# A minibinder's interface with ribosomal protein bL9

The target was large ribosomal subunit protein bL9 from Bacteroidota.

Target sequence: MEVILKEDVPNLGYKDDIVNVKRGYGRNYLIPQGKAYIATESAKKVLAENLKQRAHKIEKIKNEAQELAGKLEGVSLTIGAKTSSTGTIFGSVTNIQIADALKEKGFDIDRKLIVIKDSVKEVGAYKATVKLHKEVSVEIPFEVVSE

Starting binder sequence: SLIEEILEEAFSRQLYGYILEGLQFEFGADNTWLIDAILADSEFQKRAKRATEELVRWGLEDHGGSLAAIPSPAMDRAIRRAAAEIVAWAKRQQ

This is the structural model for those sequences.
Amino acid sequence: MEVILKEDVPNLGYKDDIVNVKRGYGRNYLIPQGKAYIATESAKKVLAENLKQRAHKIEKIKNEAQELAGKLEGVSLTIGAKTSSTGTIFGSVTNIQIADALKEKGFDIDRKLIVIKDSVKEVGAYKATVKLHKEVSVEIPFEVVSE
Amino acid sequence: SLIEEILEEAFSRQLYGYILEGLQFEFGADNTWLIDAILADSEFQKRAKRATEELVRWGLEDHGGSLAAIPSPAMDRAIRRAAAEIVAWAKRQQ
Repeated sequence: MEVILKEDVPNLGYKDDIVNVKRGYGRNYLIPQGKAYIATESAKKVLAENLKQRAHKIEKIKNEAQELAGKLEGVSLTIGAKTSSTGTIFGSVTNIQIADALKEKGFDIDRKLIVIKDSVKEVGAYKATVKLHKEVSVEIPFEVVSE
Repeated sequence: SLIEEILEEAFSRQLYGYILEGLQFEFGADNTWLIDAILADSEFQKRAKRATEELVRWGLEDHGGSLAAIPSPAMDRAIRRAAAEIVAWAKRQQ
């Protein structure tokens, strides 16, 4: 019998795979356990349409993130900080300050998406990573200057 | 025949119930990934199919094609024995 998997099943296949199985196994284990359903022609058409719609949505979101990343590629920021006489920064440079600086340049970016890899303790040049999407990130250069 | 199909469906259902119970006892009910892998194995499925066919043949001989005693105590014991043999085979493959 032909079935569509509702979840990954080891030695059989992945979620949304169409597989042929022995009738006893399908009817008495997979289906009652909620791991598969019968691959009628109607069910296959619904599956194909759902996969097509998911692919379109995922691609659209990724493309929008890539477009925003392209706009950010030319952006550089200047962050003012209070320093000691030796140039050591009082406090820290936070992702909130990076988000605010980006907003002033016309980019409304959630601060939670901004990662500063380096410990910013002195004036100088640094980079922040903006994670716009699971597969799309952009590095934004920023310079910390004494005020 | 219709009687054969009814017997096959009933015996296969009971056989798989006892197999799953046996696998859960041997490997732990929480070990669902392993149990799924064992049940998906093509040789496992062939053995379960052959056991069902044997049970149907034996049930037809015993009951003359009657549905009134499905499963009889003797047939239930045969189904349990067949399940235990398949579970034992599966255990040896690990």

Every structure and every judgment of binding here came from prediction, and none was measured.

## Binder helices 1 and 2

Trial 1 made two swaps in helix 1, R13K and Y16L, which were predicted to render the binder far less potent at binding the target. Binder Y16 had rested against target G24, Y25 and N28, whereas R13 had only grazed target N28. The variant could not be placed reliably on the target. Losing the well-embedded ring seemed the likelier cause, though this trial could not separate the swaps. The starting design remained the template, the best design so far and the basis of the next trial.

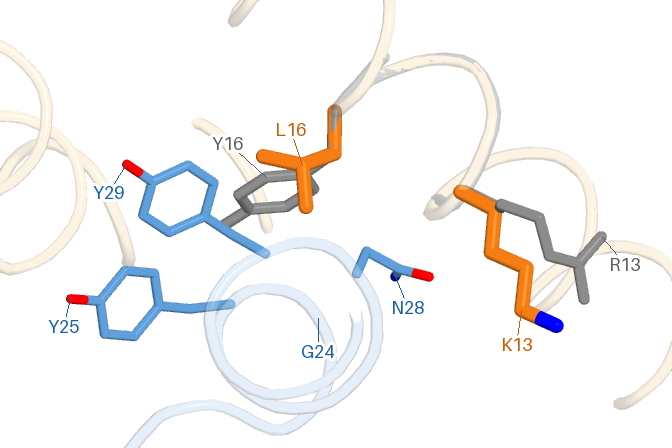
R13K and Y16L laid onto the template's pose near target G24, Y25, N28 and Y29, with old side chains gray, new ones orange and target residues blue. In every panel, a dashed line is a polar contact in that particular model; the discussion ignores those that don't recur across predictions.

Carrying Y16L alone, the binder of trial 2 was expected to attach far less firmly than the template. Again no dependable pose emerged, so this swap sufficed for a large loss. Leucine is hydrophobic but shorter than tyrosine, and it lacks the flat ring and hydroxyl that probably suited the target's helical surface around G24. The swap was dropped.

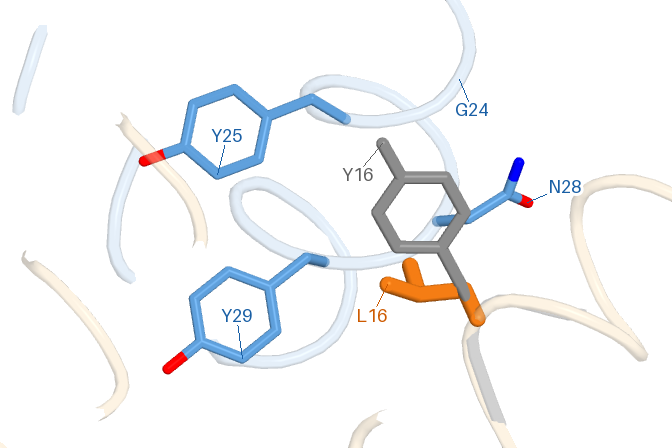
Y16L laid onto the template's pose beside target G24, Y25, N28 and Y29.

In the A40L variant of trial 3, the binder's predicted hold was far weaker. A40, in helix 2, had sat against N11 in a target loop, and with leucine the binding arrangement became uncertain. A site that fits alanine's single methyl group may have had no room for a branched side chain. The template kept A40.

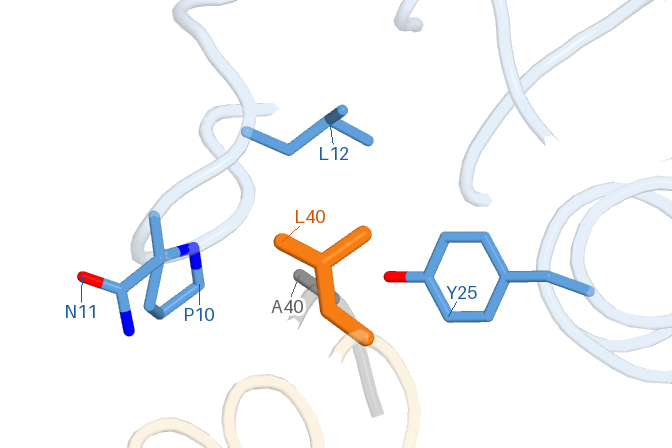
A40L beside target P10, N11, L12 and Y25.

With A37I and A40L in trial 4, the modelled binder held the target less firmly. Binder A37 had touched target P10 and made a backbone hydrogen bond to target N11, so both swaps added bulk against the same loop. The loss was smaller than with A40L alone, but without a trustworthy pose, contacts could not explain why. Neither swap was kept.

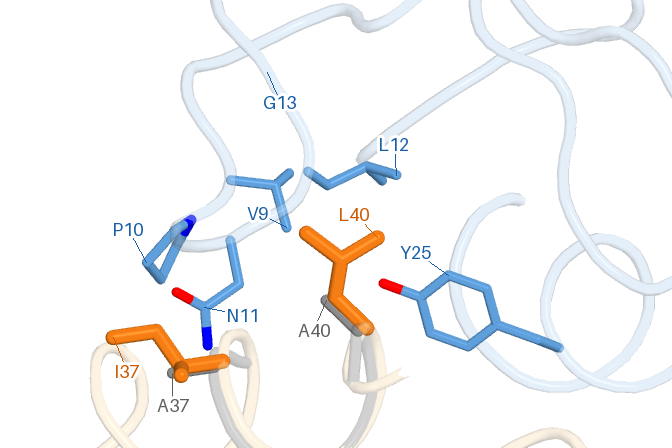
A37I and A40L laid onto the template's pose near target P10, N11, L12 and Y25.

## Around target Y25 and Y29

When L39F was applied in trial 5, contact with the target was predicted to strengthen. Like the leucine before it, this helix 2 phenylalanine lay against target Y25 and Y29, and its broad aromatic ring plausibly fitted the two tyrosines better. Binder Y16 and I35 also gained contact with target Y29, while L20 lost it. The backbone bond from A37 to target N11 disappeared, as did the contact between K49 and target K22. This variant became the template.

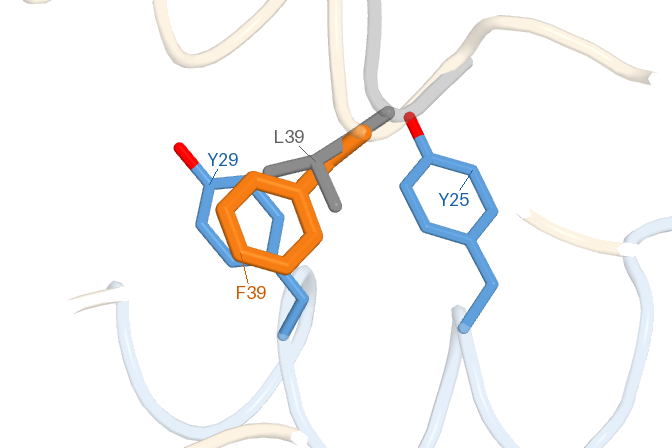
L39F beside target Y25 and Y29.

Trial 6 combined A37E and A40G, which rendered the binder less potent in predicted binding. The alanines had nestled against target P10 and N11, but E37 only brushed target N11, and G40 hardly reached target Y25. Close packing against the loop appeared to be lost, and glycine may also have loosened the helix. Neither swap could be singled out, and both alanines stayed.

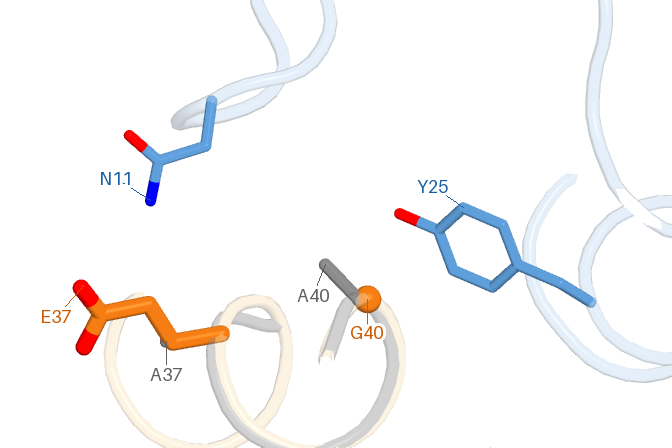
A37E and A40G near target N11 and Y25, with the old binder laid onto the new pose.

Carrying Y16F in trial 7, the binder was expected to attach far less firmly. In the template, Y16 contacted target G24, Y25, N28 and Y29 and hydrogen-bonded to the backbone of Y25. Phenylalanine removed only the hydroxyl, yet left no convincing pose. This suggested that the hydrogen bond anchored the ring, and Y16 was retained.

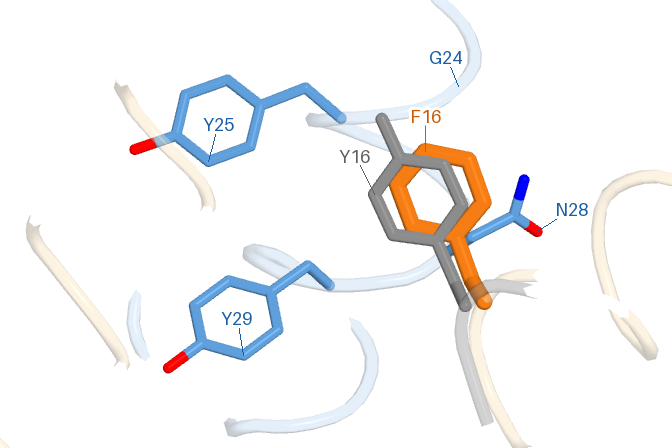
Y16F beside target G24, Y25, N28 and Y29.

In the S12H and A37Q variant of trial 8, the computed hold on the target was far weaker. Binder S12, in helix 1, had hydrogen-bonded to target N28, and A37 had met target P10. Either larger side chain could have crowded its site, but the variant's position was too uncertain to tell. The template was unchanged.

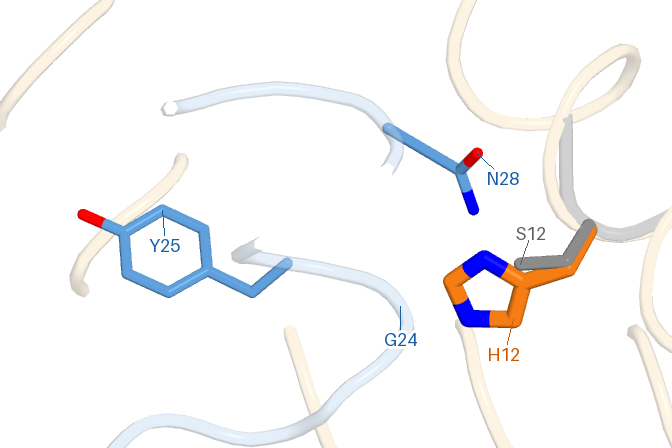
S12H laid onto the template's pose near target G24, Y25 and N28.

## Around target K22 and K35

Trial 9 introduced F25R and K49D, which were predicted to render the binder more potent. In helix 3, K49 had made no lasting contact in the template, whereas D49 formed a salt bridge with target K22. Binder position 25, in helix 1, had no stable partner on the target before or after, and I35 lost its packing against target Y29. Reversing a positive charge near a lysine offered the simplest explanation, although neither swap was tested alone. Both entered the template.

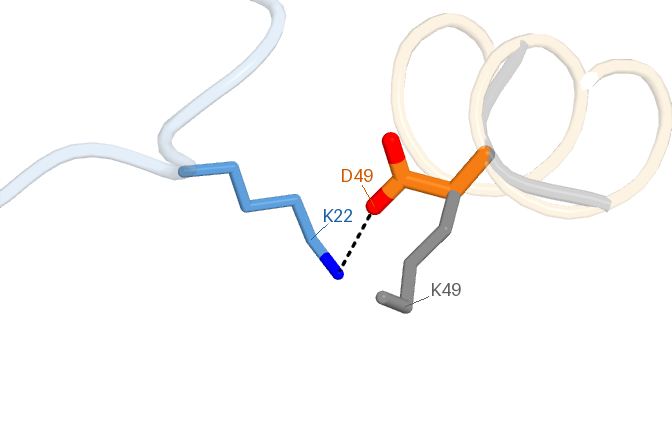
K49D beside target K22, with the old binder laid onto the new pose.

With I19L and K46D in trial 10, the modelled binder held the target more firmly. K46, in helix 3, had scarcely reached target K22, but D46 formed a salt bridge with it, while binder Q45 lost its contact with that lysine. Position 19, in helix 1, made no consistent target contact as either residue. The new charge pair was the likelier contributor, and both swaps were carried forward.

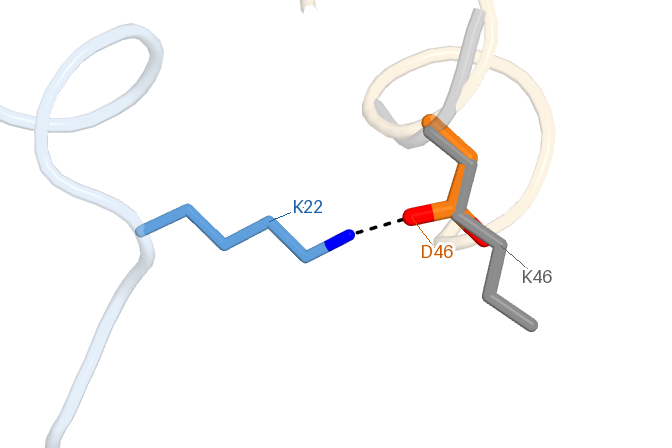
K46D beside target K22.

When D36Q and Q45M were applied in trial 11, binding was predicted to weaken greatly. D36, in helix 2, had made a salt bridge with target K35 and a hydrogen bond to target Y29. Q36 still leaned on target P10 and K35 but made neither bond, and binder A37 slipped off P10. M45 kept the contact with target Y25 and added one with K22. The lost polar bonds probably outweighed both that packing and any relief of repulsion between D36 and target E7. The pair was discarded.

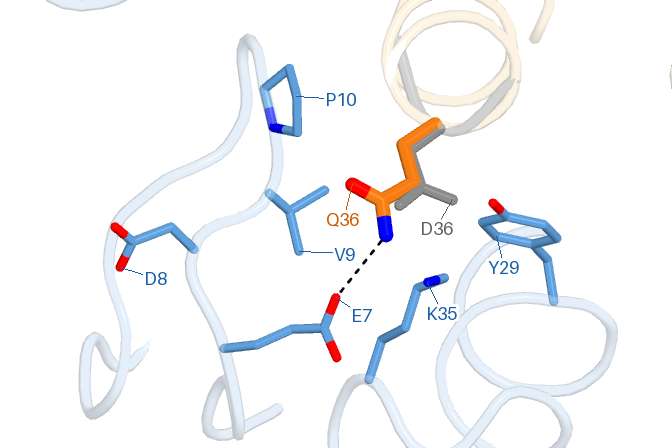
D36Q near target E7, P10, Y29 and K35, with the old binder laid onto the new pose.

## Binder position 39 and the residues facing target N28

Trial 12 paired S12N with F39M, leaving the binder about equally potent in predicted binding. Binder N12 preserved the hydrogen bond to target N28. M39 touched target Y29 but no longer Y25, and binder Y16 lost its bond to the target backbone. Meanwhile, binder R13 settled against target N28 and L20 against target Y29, perhaps offsetting those losses. The template stayed as it was.

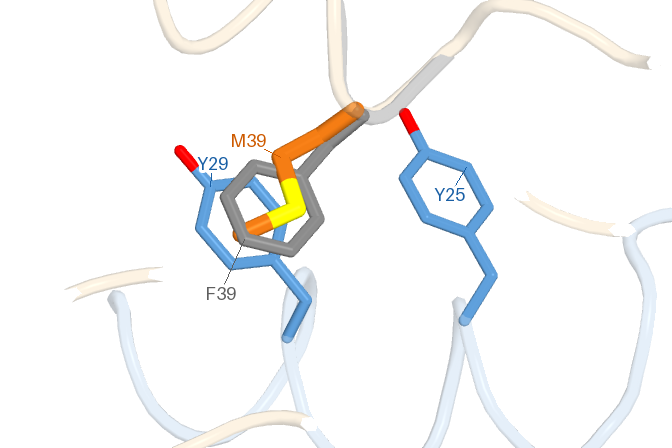
F39M beside target Y25 and Y29.

Carrying R13L and F39Y in trial 13, the binder was expected to attach less firmly. L13 sat more fully against target N28 than arginine had, and Y39 still met target Y25 and Y29, so the contacts did not explain the decline. Burying the new hydroxyl or removing arginine's charge might have been costly. Neither swap was adopted.

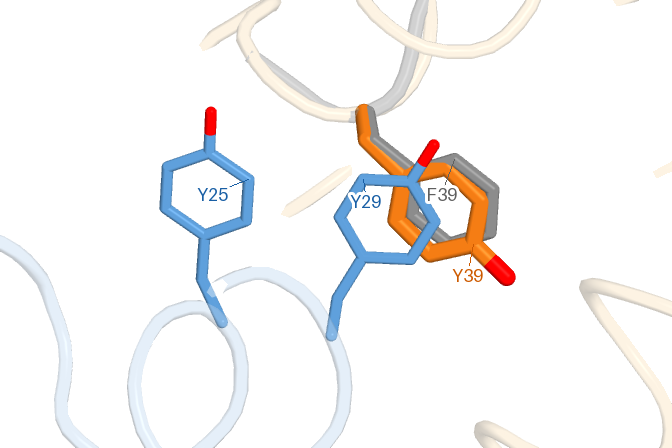
F39Y beside target Y25 and Y29.

In the I35Y and F39L variant of trial 14, the predicted hold was weaker. Binder position 35, in helix 2, only skimmed target Y29 with either side chain, while L39 still touched target Y25 and Y29. The result agreed with trial 5 in favoring phenylalanine over leucine, although I35Y may have contributed. The template kept I35 and F39.

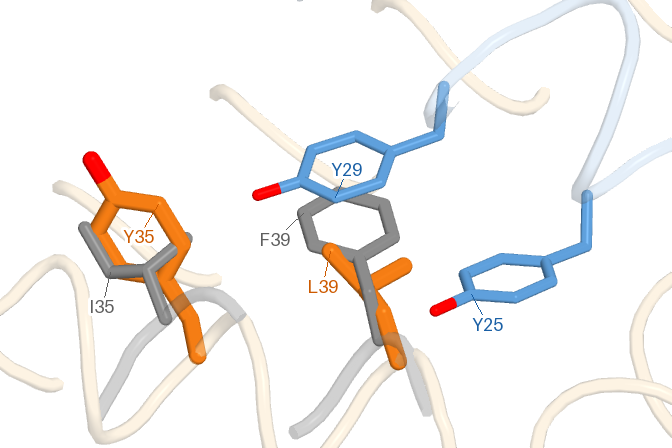
I35Y and F39L beside target Y25 and Y29.

With R13Y and D46Q in trial 15, the modelled binder held the target less firmly. Binder position 13 remained in only faint contact with target N28. Neutral Q46, however, merely grazed target K22, where D46 had formed a salt bridge. That loss was the probable cause, though R13Y could not be excluded, and both swaps were set aside.

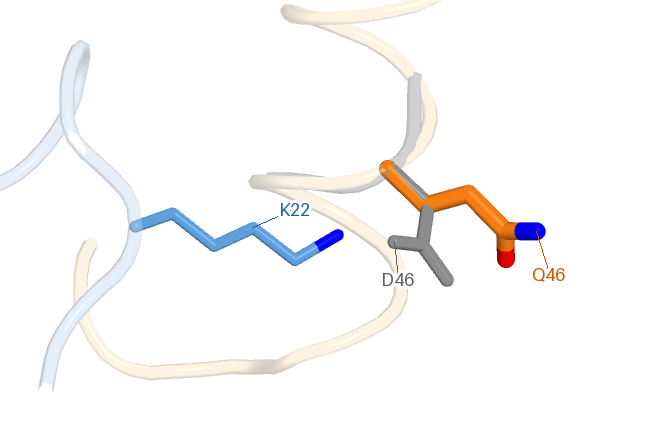
D46Q beside target K22, with the old binder laid onto the new pose.

## The interface as a whole

The best design was the template from trial 10, carrying I19L, F25R, L39F, K46D and K49D. It was predicted to bind far better than the start, with a confidently modelled interface.

Final binder sequence: SLIEEILEEAFSRQLYGYLLEGLQREFGADNTWLIDAIFADSEFQDRADRATEELVRWGLEDHGGSLAAIPSPAMDRAIRRAAAEIVAWAKRQQ

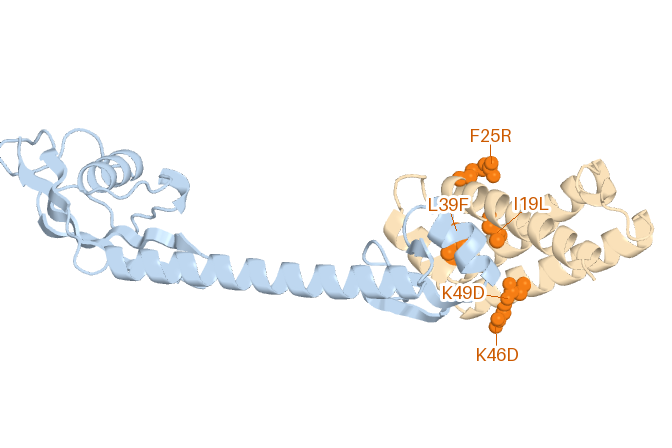
The final complex, with the target pale blue, the binder pale orange and side chains that differ from the start as orange spheres.

The predictions favored two aromatic binder residues against target Y25 and Y29: tyrosine at 16, hydrogen-bonded to the target backbone, and phenylalanine at 39. Methionine at 39 was tolerated when accompanied by S12N. The target's P10 and N11 loop was best matched by small alanines at binder positions 37 and 40, with W33 also resting on P10.

Around this packing, the favored design supplied polar partners: E9 for target R27, a compact hydrogen-bonding residue at 12 for target N28, D36 for target K35 and Y29, and acidic side chains on helix 3 for target K22. Of D46 and D49, only D46 held that salt bridge in the final model.

The predictions argued against replacing Y16, even with phenylalanine, and against bulk at position 40. Less directly, through paired swaps, they also discouraged enlarging A37, placing histidine at 12, and neutralizing D36 or D46.